# Nanobody substitutions against an E. coli transcriptional repressor

An arginine at the end of a helix, its long charged side chain next to a leucine, marked the site examined here. The target was the probable [Fe-S]-dependent transcriptional repressor of Escherichia coli O7:K1, and the binder was a nanobody of 126 residues.

Target sequence: MASLIQVRDLLALRGRMEAAQISQTLNTPQPMINAMLQQLESMGKAVRIQEEPDGCLSGNCKSCPEGKACLREWWALR

Starting nanobody sequence: EVQLLESGGGEVQPGGSLRLSCAASGFINSFEALSWYRQAPGKQREWVSTIFRSNLIGYAESVKGRFTISRDNAKNTLYLQMSSLRAEDTAVYYCAASKELGGGYRRLERGDTDYWGQGTLVTVKP

Folding the sequences together gives this model.
């Protein structure tokens, strides 16, 4: 099971990652990874980055009224 | 000031093995990350592997499955066990240490570390 420090270190190694990628890499349930990322964010150690995906060919990502399904959320060290 | 000293380099045949060591003048468990880099003649320095204080480990794709990074906190030493060596592994190998981890895209892969050793030469005969 991953620790808060291992999540920090993984972001240091990879630069930026989605929460699902962190969960898979550390073999830790995504709800736990989300909690750890939120804790790192509250400590000022991590930031969330929301960007449109590269290669969005249909344009649906830009037209979503709710917006959240069209943006990818990345995490990185501050 | 922290000093890092590499050893264990030399000549080997293709397919051979070497174990590199890096002795530190300070406590290696005080660093957030310990890394190996290499620089072949006429090429840019290349990240090889990192071990974090948490024991998380990363490898460059070119060495994954062939090299193993480890450390011994009691001996204050970082190691790189190299096996299945190839001619393209010929390089000067450097030990590096970081006190802090911060933001920035792939900082360790770019060589953004605080302390460097002098290097040890590994030559894999053609």
């Amino acid at each position: 099971m991953a620790s808060l420090i291992q999540v920090r270190d993984l972001l240091a190694l990879r630069g930026r990652m989605e929460a699902a990628q962190i969960s898979q890499t550390l073999n830790t349930p995504q709800p736990m990874i989300n909690a750890m990322l939120q804790q790192l964010e509250s400590m000022g150690k991590a930031v969330r980055i929301q960007e449109e995906p590269d290669g969005c060919l249909s344009g649906n990502c830009k037209s979503c009224p709710e917006g959240k399904a069209c943006l990818r959320e990345w995490w990185a060290l501050r | 000031e922290v000093q890092l000293l590499e050893s264990g380099g030399g000549e080997v045949q293709p397919g051979g093995s070497l174990r590199l060591s890096c002795a530190a003048s300070g406590f290696i468990n005080s660093f957030e990350a310990l890394s190996w880099y290499r620089q072949a003649p006429g090429k840019q320095r290349e990240w090889v592997s990192t071990i974090f204080r948490s024991n998380l480990i990363g490898y460059a794709e070119s060495v994954k499955g062939r090299f193993t990074i480890s450390r011994d906190n009691a001996k204050n030493t970082l190691y790189l066990q190299m096996s299945s060596l190839r001619a393209e592994d010929t390089a000067v190998y450097y030990c590096a240490a970081s006190k802090e981890l911060g933001g920035g895209y792939r900082r360790l892969e770019r060589g953004d570390t605080d302390y460097w050793g002098q290097g040890t030469l590994v030559t894999v005969k053609p």

All structures were computed, so every effect on binding is a prediction and not a measurement. Residues are numbered sequentially along each chain, without an antibody numbering scheme. Each trial made substitutions in the best nanobody so far, called the reference, and was compared with it.

## 1. Glu32 to Gln, Arg53 to Asn, Leu108 to Phe

Changing Glu32 to Gln, Arg53 to Asn and Leu108 to Phe, one in each of the binding loops CDR1, CDR2 and CDR3, left the modelled interface about the same. Neither this variant nor the starting design could be placed reliably on the target, so there were no contacts to compare. The start remained the reference.

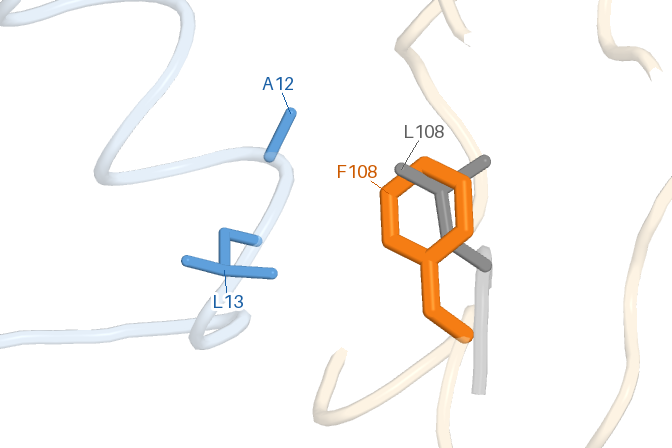
Leu108 to Phe near target Ala12 and Leu13, with the old side chain in gray, the new one in orange and target residues in blue. Here and below, any dashes link polar atoms that lie close in one sampled model; the text follows the consensus of the predictions, so the two can differ.

## 2. Phe52 to His, Gly102 to Phe, Gly103 to Tyr

With Phe52 to His in CDR2, plus Gly102 to Phe and Gly103 to Tyr in CDR3, the modelled interface deteriorated. Replacing two flexible glycines with aromatic residues may have restricted the loop, but the pose stayed uncertain and no cause could be assigned. None was kept.

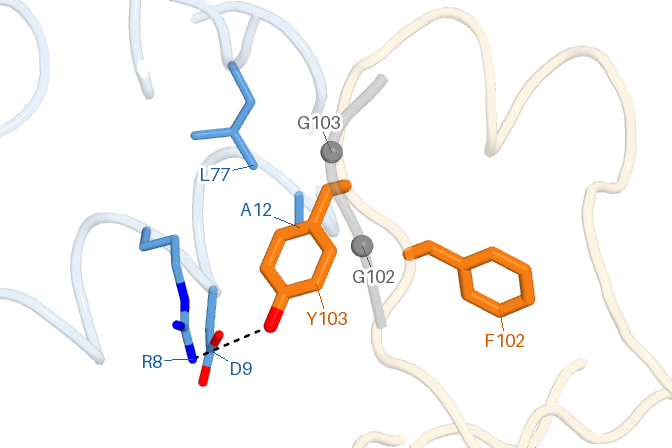
Gly102 to Phe and Gly103 to Tyr near target Arg8, Asp9, Ala12 and Leu77, with the old binder laid onto the new pose.

## 3. Leu56 to Arg, Arg106 to Tyr, Glu109 to Asp

Leu56 to Arg in CDR2 was combined with Arg106 to Tyr and Glu109 to Asp in CDR3, and the modelled interface deteriorated. Without a dependable pose before or after, contacts could not explain the result. The reference stayed as it was.

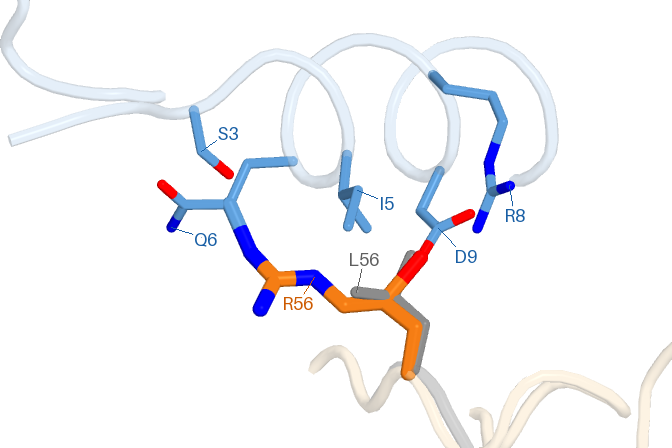
Leu56 to Arg near target Ile5, Gln6, Arg8 and Asp9, with the old binder superimposed on the new pose.

## 4. Tyr105 to Asp

Tyr105 to Asp, alone in CDR3, improved the modelled interface greatly, and this variant became the reference. The nanobody now took a defined pose, yet Asp105 had no consistent contact with the target. The benefit was probably indirect: a small acidic residue may have favored a suitable shape in this arginine-rich loop, or the tyrosine ring may have obstructed one.

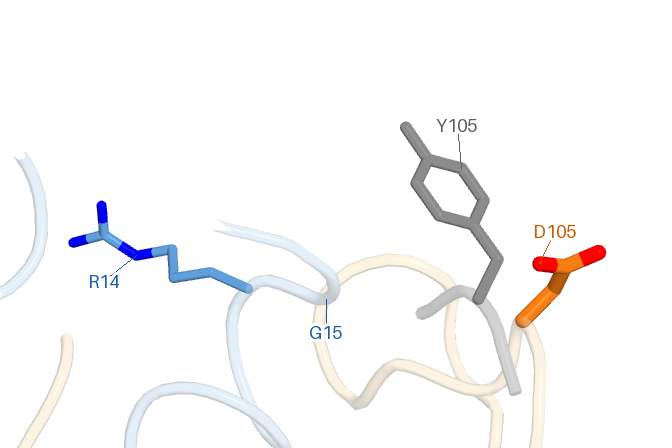
Tyr105 to Asp, shown with target Arg14 and Gly15.

## 5. Leu101 to Tyr

After Leu101 to Tyr in CDR3, the modelled interface was essentially unchanged. The leucine had rested against target Ala12. The tyrosine also reached target Arg8, Asp9 and Leu77 and hydrogen-bonded to Asp9, while binder Gly104 gained a backbone hydrogen bond with target Leu77. These added contacts brought no predicted advantage, and leucine was retained.

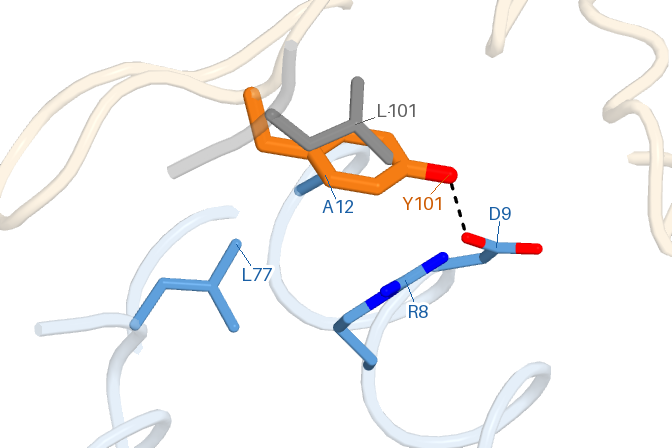
Leu101 to Tyr beside target Arg8, Asp9, Ala12 and Leu77.

## 6. Leu56 to Ser

Substituting Leu56 to Ser made the modelled interface deteriorate sharply. The leucine had packed against Gln6, Asp9 and Leu10 on the target helix, whereas the serine variant had no reliable pose. A short polar side chain presumably could not cover this partly nonpolar surface. Leucine stayed.

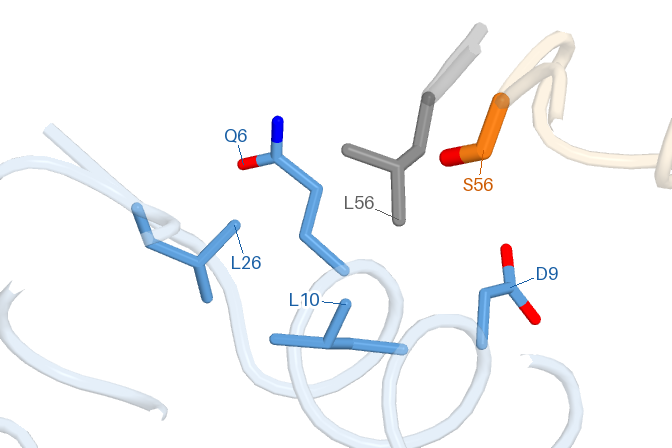
Leu56 to Ser with target Gln6, Asp9, Leu10 and Leu26.

## 7. Phe52 to Arg, Gly102 to Glu, Glu109 to Lys

Together, Phe52 to Arg, Gly102 to Glu and Glu109 to Lys caused a large deterioration of the modelled interface and were discarded. In the reference, Phe52 lay against target Asp9 and Leu13, and Gly102 grazed target Leu77 and Arg78. Binder Glu109 packed against target Leu13 and Arg14, with a backbone hydrogen bond to the first and a salt bridge to the second.

The variant could not be placed with confidence. A lysine facing target Arg14 would be expected to repel it, but the lost aromatic ring or glycine could also have mattered.

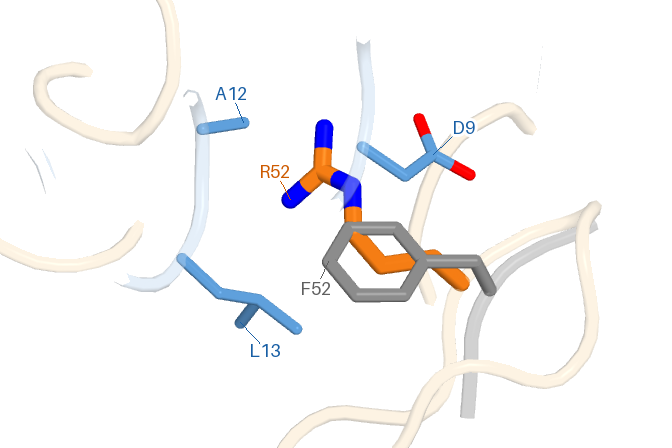
Phe52 to Arg near target Asp9, Ala12 and Leu13.

## 8. Ser54 to Gln

Ser54 to Gln in CDR2 was tried alone, and the modelled interface deteriorated severely. The serine had made a hydrogen bond involving the backbone with target Gln6 and another with target Asp9. With glutamine, the pose became uncertain. Glutamine can also donate hydrogen bonds, but it was probably too long for such a close approach to the helix. Serine was kept.

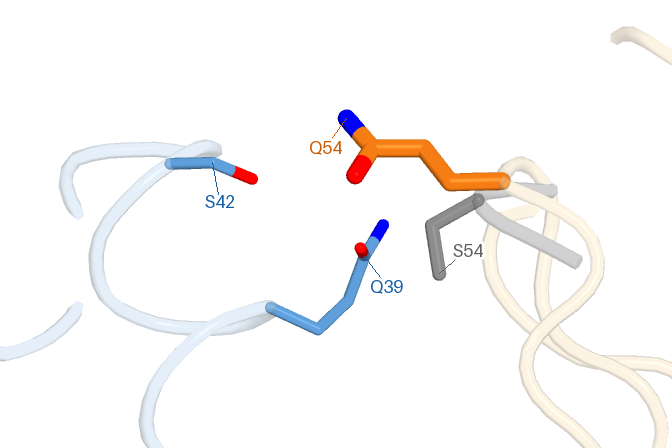
Ser54 to Gln with target Gln39 and Ser42, the old binder overlaid on the new pose.

## 9. Gly58 to Phe

Gly58 to Phe in CDR2 made little difference to the modelled interface. Where glycine had only brushed target Leu13, the ring packed against target Leu10, Leu13 and Thr25. Meanwhile, binder Leu56 gained contact with target Leu26 but lost it with Asp9 and Leu10. The gains and losses may have cancelled, and the substitution was not adopted.

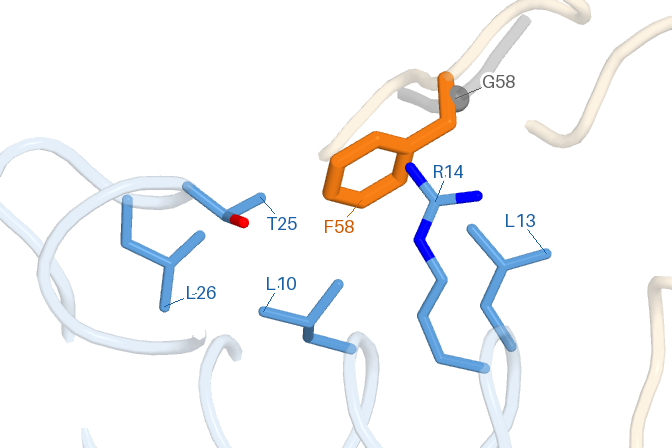
Gly58 to Phe among target Leu10, Leu13, Thr25 and Leu26.

## 10. Ser98 to Ile

When Ser98 was changed to Ile at the base of CDR3, the modelled interface deteriorated, so serine remained. Neither residue touched the target consistently. Elsewhere, binder Gly104 gained backbone hydrogen bonds with target Leu77 and Arg78, and binder Glu32 moved away from the like charge of target Asp9, but binder Arg107 came close to target Arg16. The branched side chain may have shifted the loop unfavorably, although these mixed changes gave no clear explanation.

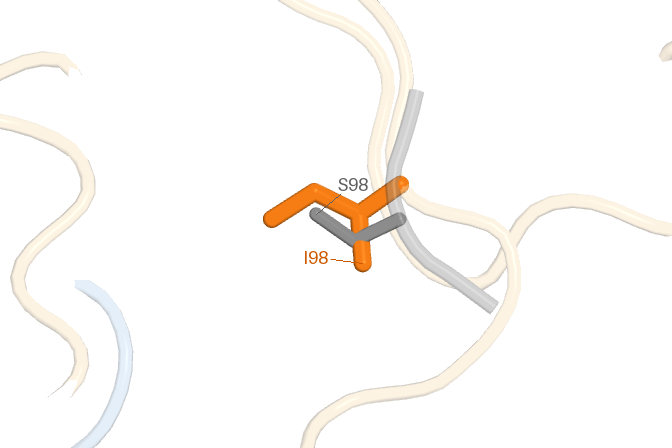
Ser98 to Ile, with no target residue near enough to be drawn.

## 11. Gly58 to Gln, Gly104 to Pro, Glu109 to Asn

The combination of Gly58 to Gln, Gly104 to Pro and Glu109 to Asn improved the modelled interface, and all three entered the reference. Gln58 packed against target Leu10 and Leu13 and hydrogen-bonded to target Arg14. Pro104, like the glycine, only skimmed target Leu77 and Arg78. Asn109 kept the backbone hydrogen bond and packing with target Leu13 but gave up the salt bridge and packing with Arg14.

The glutamine's reach or a loop stiffened by proline may have outweighed that loss, but no substitution could be credited individually.

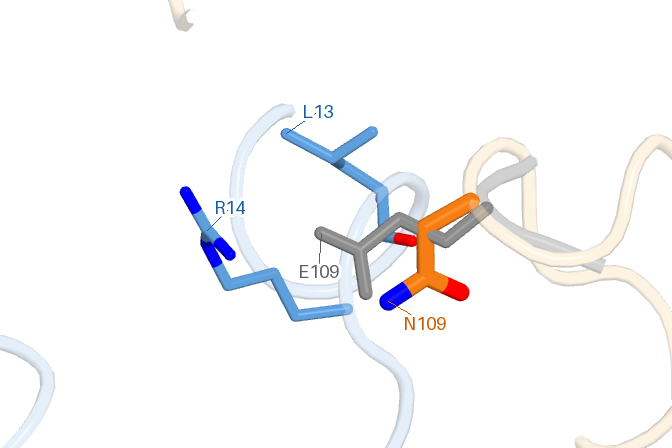
Glu109 to Asn next to target Leu13 and Arg14.

## 12. Gln58 to Val, Gly102 to Ser, Arg110 to Gly

Following Gln58 to Val, Gly102 to Ser and Arg110 to Gly, the modelled interface deteriorated greatly. Valine still touched target Leu13 but lost Leu10 and the hydrogen bond to Arg14. Position 102 remained a marginal contact, and position 110 had no stable contact in either form.

Binder Arg107 also lost its hydrogen bond to the backbone of target Arg14 and its packing on Gly15, although some new packing appeared elsewhere. Either the shorter side chain at 58 or an altered CDR3 shape could have been responsible. The set was dropped.

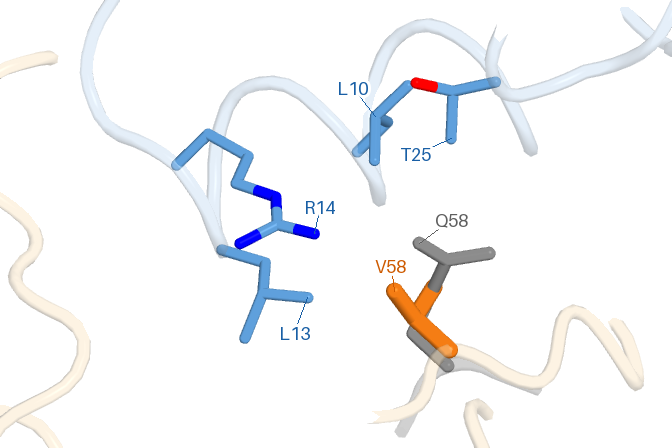
Gln58 to Val with target Leu10, Leu13, Arg14 and Thr25.

## 13. Asn29 to Ser

With Asn29 to Ser in CDR1, the modelled interface held steady. Neither side chain made lasting contact with the target, which probably explained the tolerance. Binder Leu101 picked up packing on target Asp9, but the reference did not change.

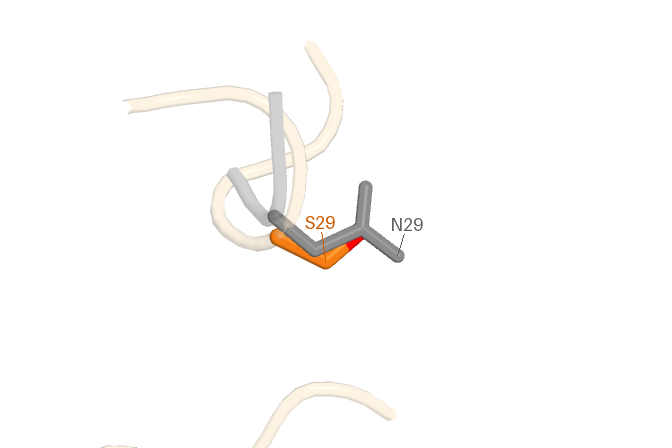
Asn29 to Ser, with no target residue within drawing distance.

## 14. Asn109 to Asp

Asn109 to Asp produced a slight improvement in the modelled interface and was carried forward. Aspartate preserved the contacts with target Leu13 and added packing and a salt bridge with target Arg14, which binder Trp47 now touched as well.

Because asparagine and aspartate are nearly the same size, charge was the likely source of the gain. It may have been small because binder Gln58 lost its hydrogen bond to that arginine and binder Phe52 lost its packing on target Leu13.

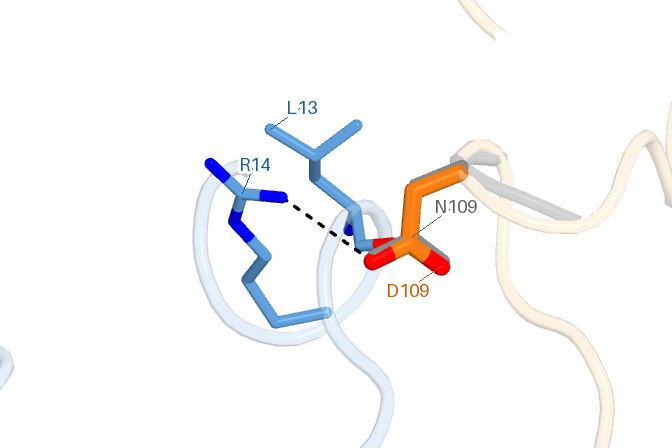
Asn109 to Asp beside target Leu13 and Arg14.

## 15. Gln58 to Glu, Pro104 to Gly, Asp109 to Glu

Gln58 to Glu, Pro104 to Gly and Asp109 to Glu left the modelled interface much as it was and were not retained. Glu58 formed a salt bridge with target Arg14 but lost target Leu10. Glu109 reproduced the aspartate's contacts, and position 104 stayed peripheral. In this combination, a second acid directed at the same arginine gave no net benefit.

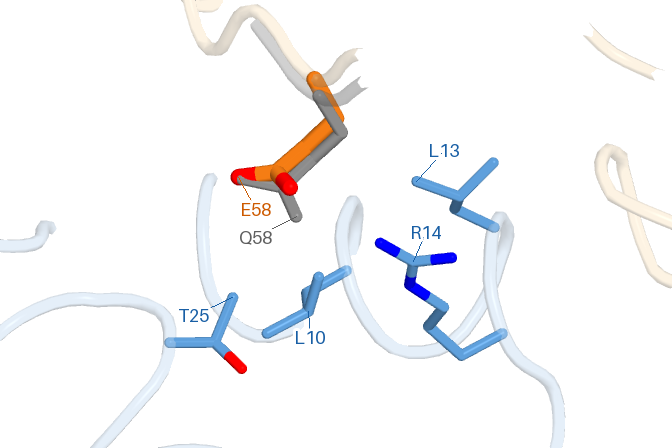
Gln58 to Glu near target Leu10, Leu13, Arg14 and Thr25.

## 16. Arg107 to Glu

The charge reversal Arg107 to Glu in CDR3 had no appreciable effect on the modelled interface. Arginine had packed against target Arg14 and Gly15 and hydrogen-bonded to the Arg14 backbone, while glutamate kept only the Gly15 contact. The lost interactions were apparently dispensable, or were offset by placing an acid near a positive part of the target. The reference kept arginine.

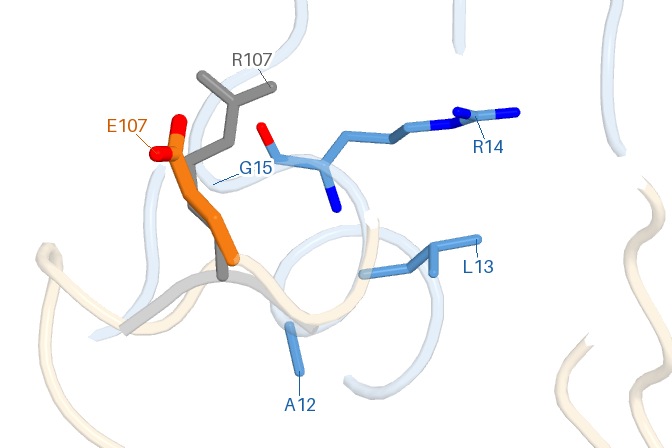
Arg107 to Glu alongside target Ala12, Leu13, Arg14 and Gly15.

## 17. Leu56 to Tyr

On changing Leu56 to Tyr, the modelled interface deteriorated, and leucine was retained. Both side chains packed against target Gln6, Asp9, Leu10 and Leu26. CDR3 gained some packing, but binder Ser54 lost its hydrogen bond to target Gln6, and binder Trp47 lost contact with target Arg14. Taken with the serine result, this suggested a patch suited to a medium-sized nonpolar side chain.

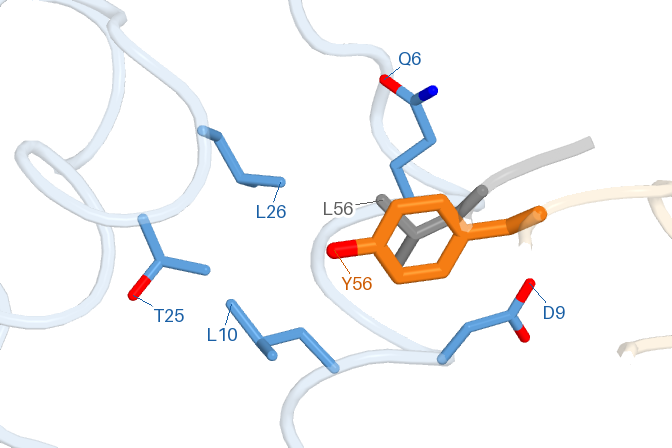
Leu56 to Tyr among target Gln6, Asp9, Leu10 and Leu26.

## 18. Gln58 to Gly, Asp109 to Glu, Asp112 to Gly

A variant carrying Gln58 to Gly, Asp109 to Glu and Asp112 to Gly gave a modelled interface on a par with the reference, which it did not replace. Gly58 gave up most of the glutamine's packing, Glu109 maintained the salt bridge with target Arg14, and position 112 had no regular contact before or after. In this setting, at least, a side chain at 58 appeared optional.

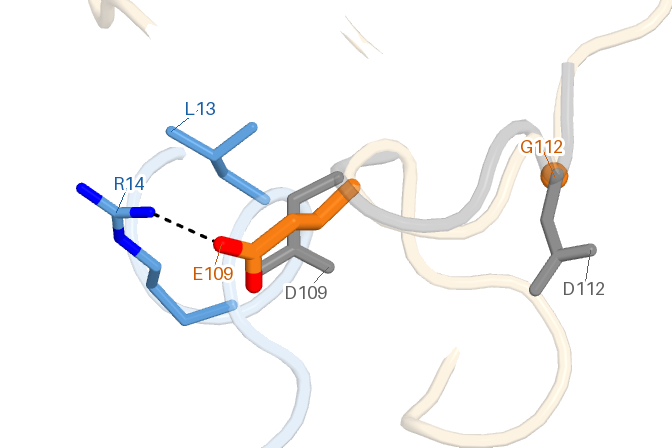
Asp109 to Glu and Asp112 to Gly, shown with target Leu13 and Arg14.

## 19. Leu108 to Phe

Leu108 to Phe, this time on its own, made the modelled interface deteriorate and was set aside. The backbone hydrogen bonds with target Ala12 and Leu13 persisted, and the ring packed on both residues where leucine had packed only on Leu13. Despite other added packing, binder Ser54 lost its hydrogen bond to target Gln6, and binder Leu56 lost target Leu26. The larger ring may have nudged CDR2 out of position.

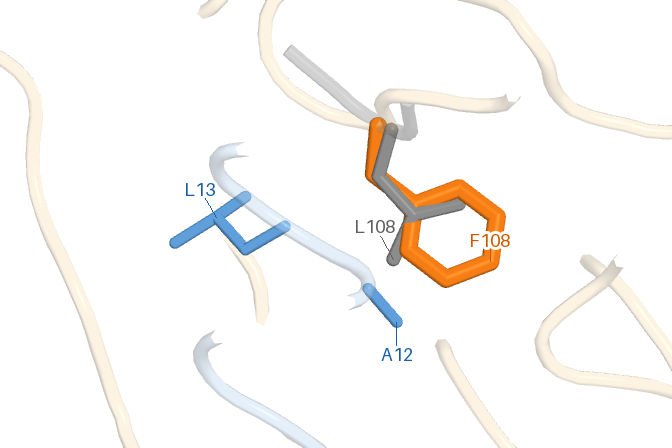
Leu108 to Phe against target Ala12 and Leu13.

## The best design and what the target wants

The highest-ranked variant was that of trial 14, with a confidently modelled interface greatly improved over the start. Its net substitutions were Gly58 to Gln, Gly104 to Pro, Tyr105 to Asp and Glu109 to Asp.

Final nanobody sequence: EVQLLESGGGEVQPGGSLRLSCAASGFINSFEALSWYRQAPGKQREWVSTIFRSNLIQYAESVKGRFTISRDNAKNTLYLQMSSLRAEDTAVYYCAASKELGGPDRRLDRGDTDYWGQGTLVTVKP

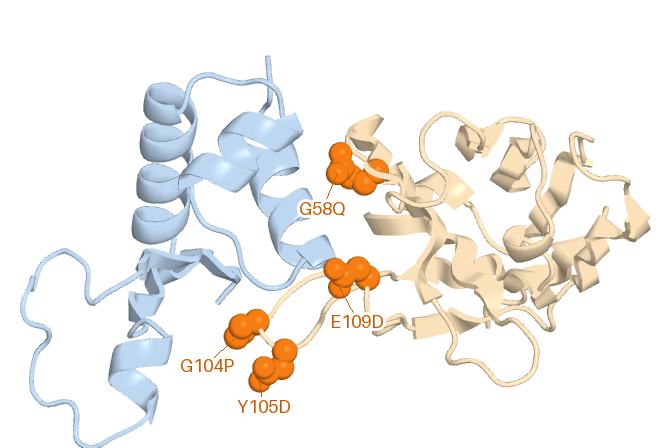
The whole final complex, with the target in pale blue, the binder in pale orange and side chains that differ from the start as orange spheres.

The predictions favored a binder that covered the target helix from Gln6 to Arg14 with two loops. In CDR2, they favored a small hydrogen-bonding serine at 54, facing target Gln6 and Asp9, and a leucine at 56, reaching target Leu10 and Leu26. Binder Phe52, Gln58, Leu101 and framework Trp47 supplied further packing, with 58 and 101 tolerating alternatives, and binder Glu32 paired with target Arg8.

In CDR3, the backbone at 108 and 109 hydrogen-bonded to target Ala12 and Leu13. The predictions preferred leucine at 108 and, slightly, an acid at 109 to meet target Arg14. They strongly preferred aspartate to tyrosine at 105, even without a persistent contact there.

They argued against glutamine at 54, serine or tyrosine at 56, isoleucine at 98, phenylalanine at 108 and, less certainly, a positive charge at 52 or 109. Overall, predicted binding favored side chains that fit closely along the helix, and extra contacts from larger ones did not by themselves improve it.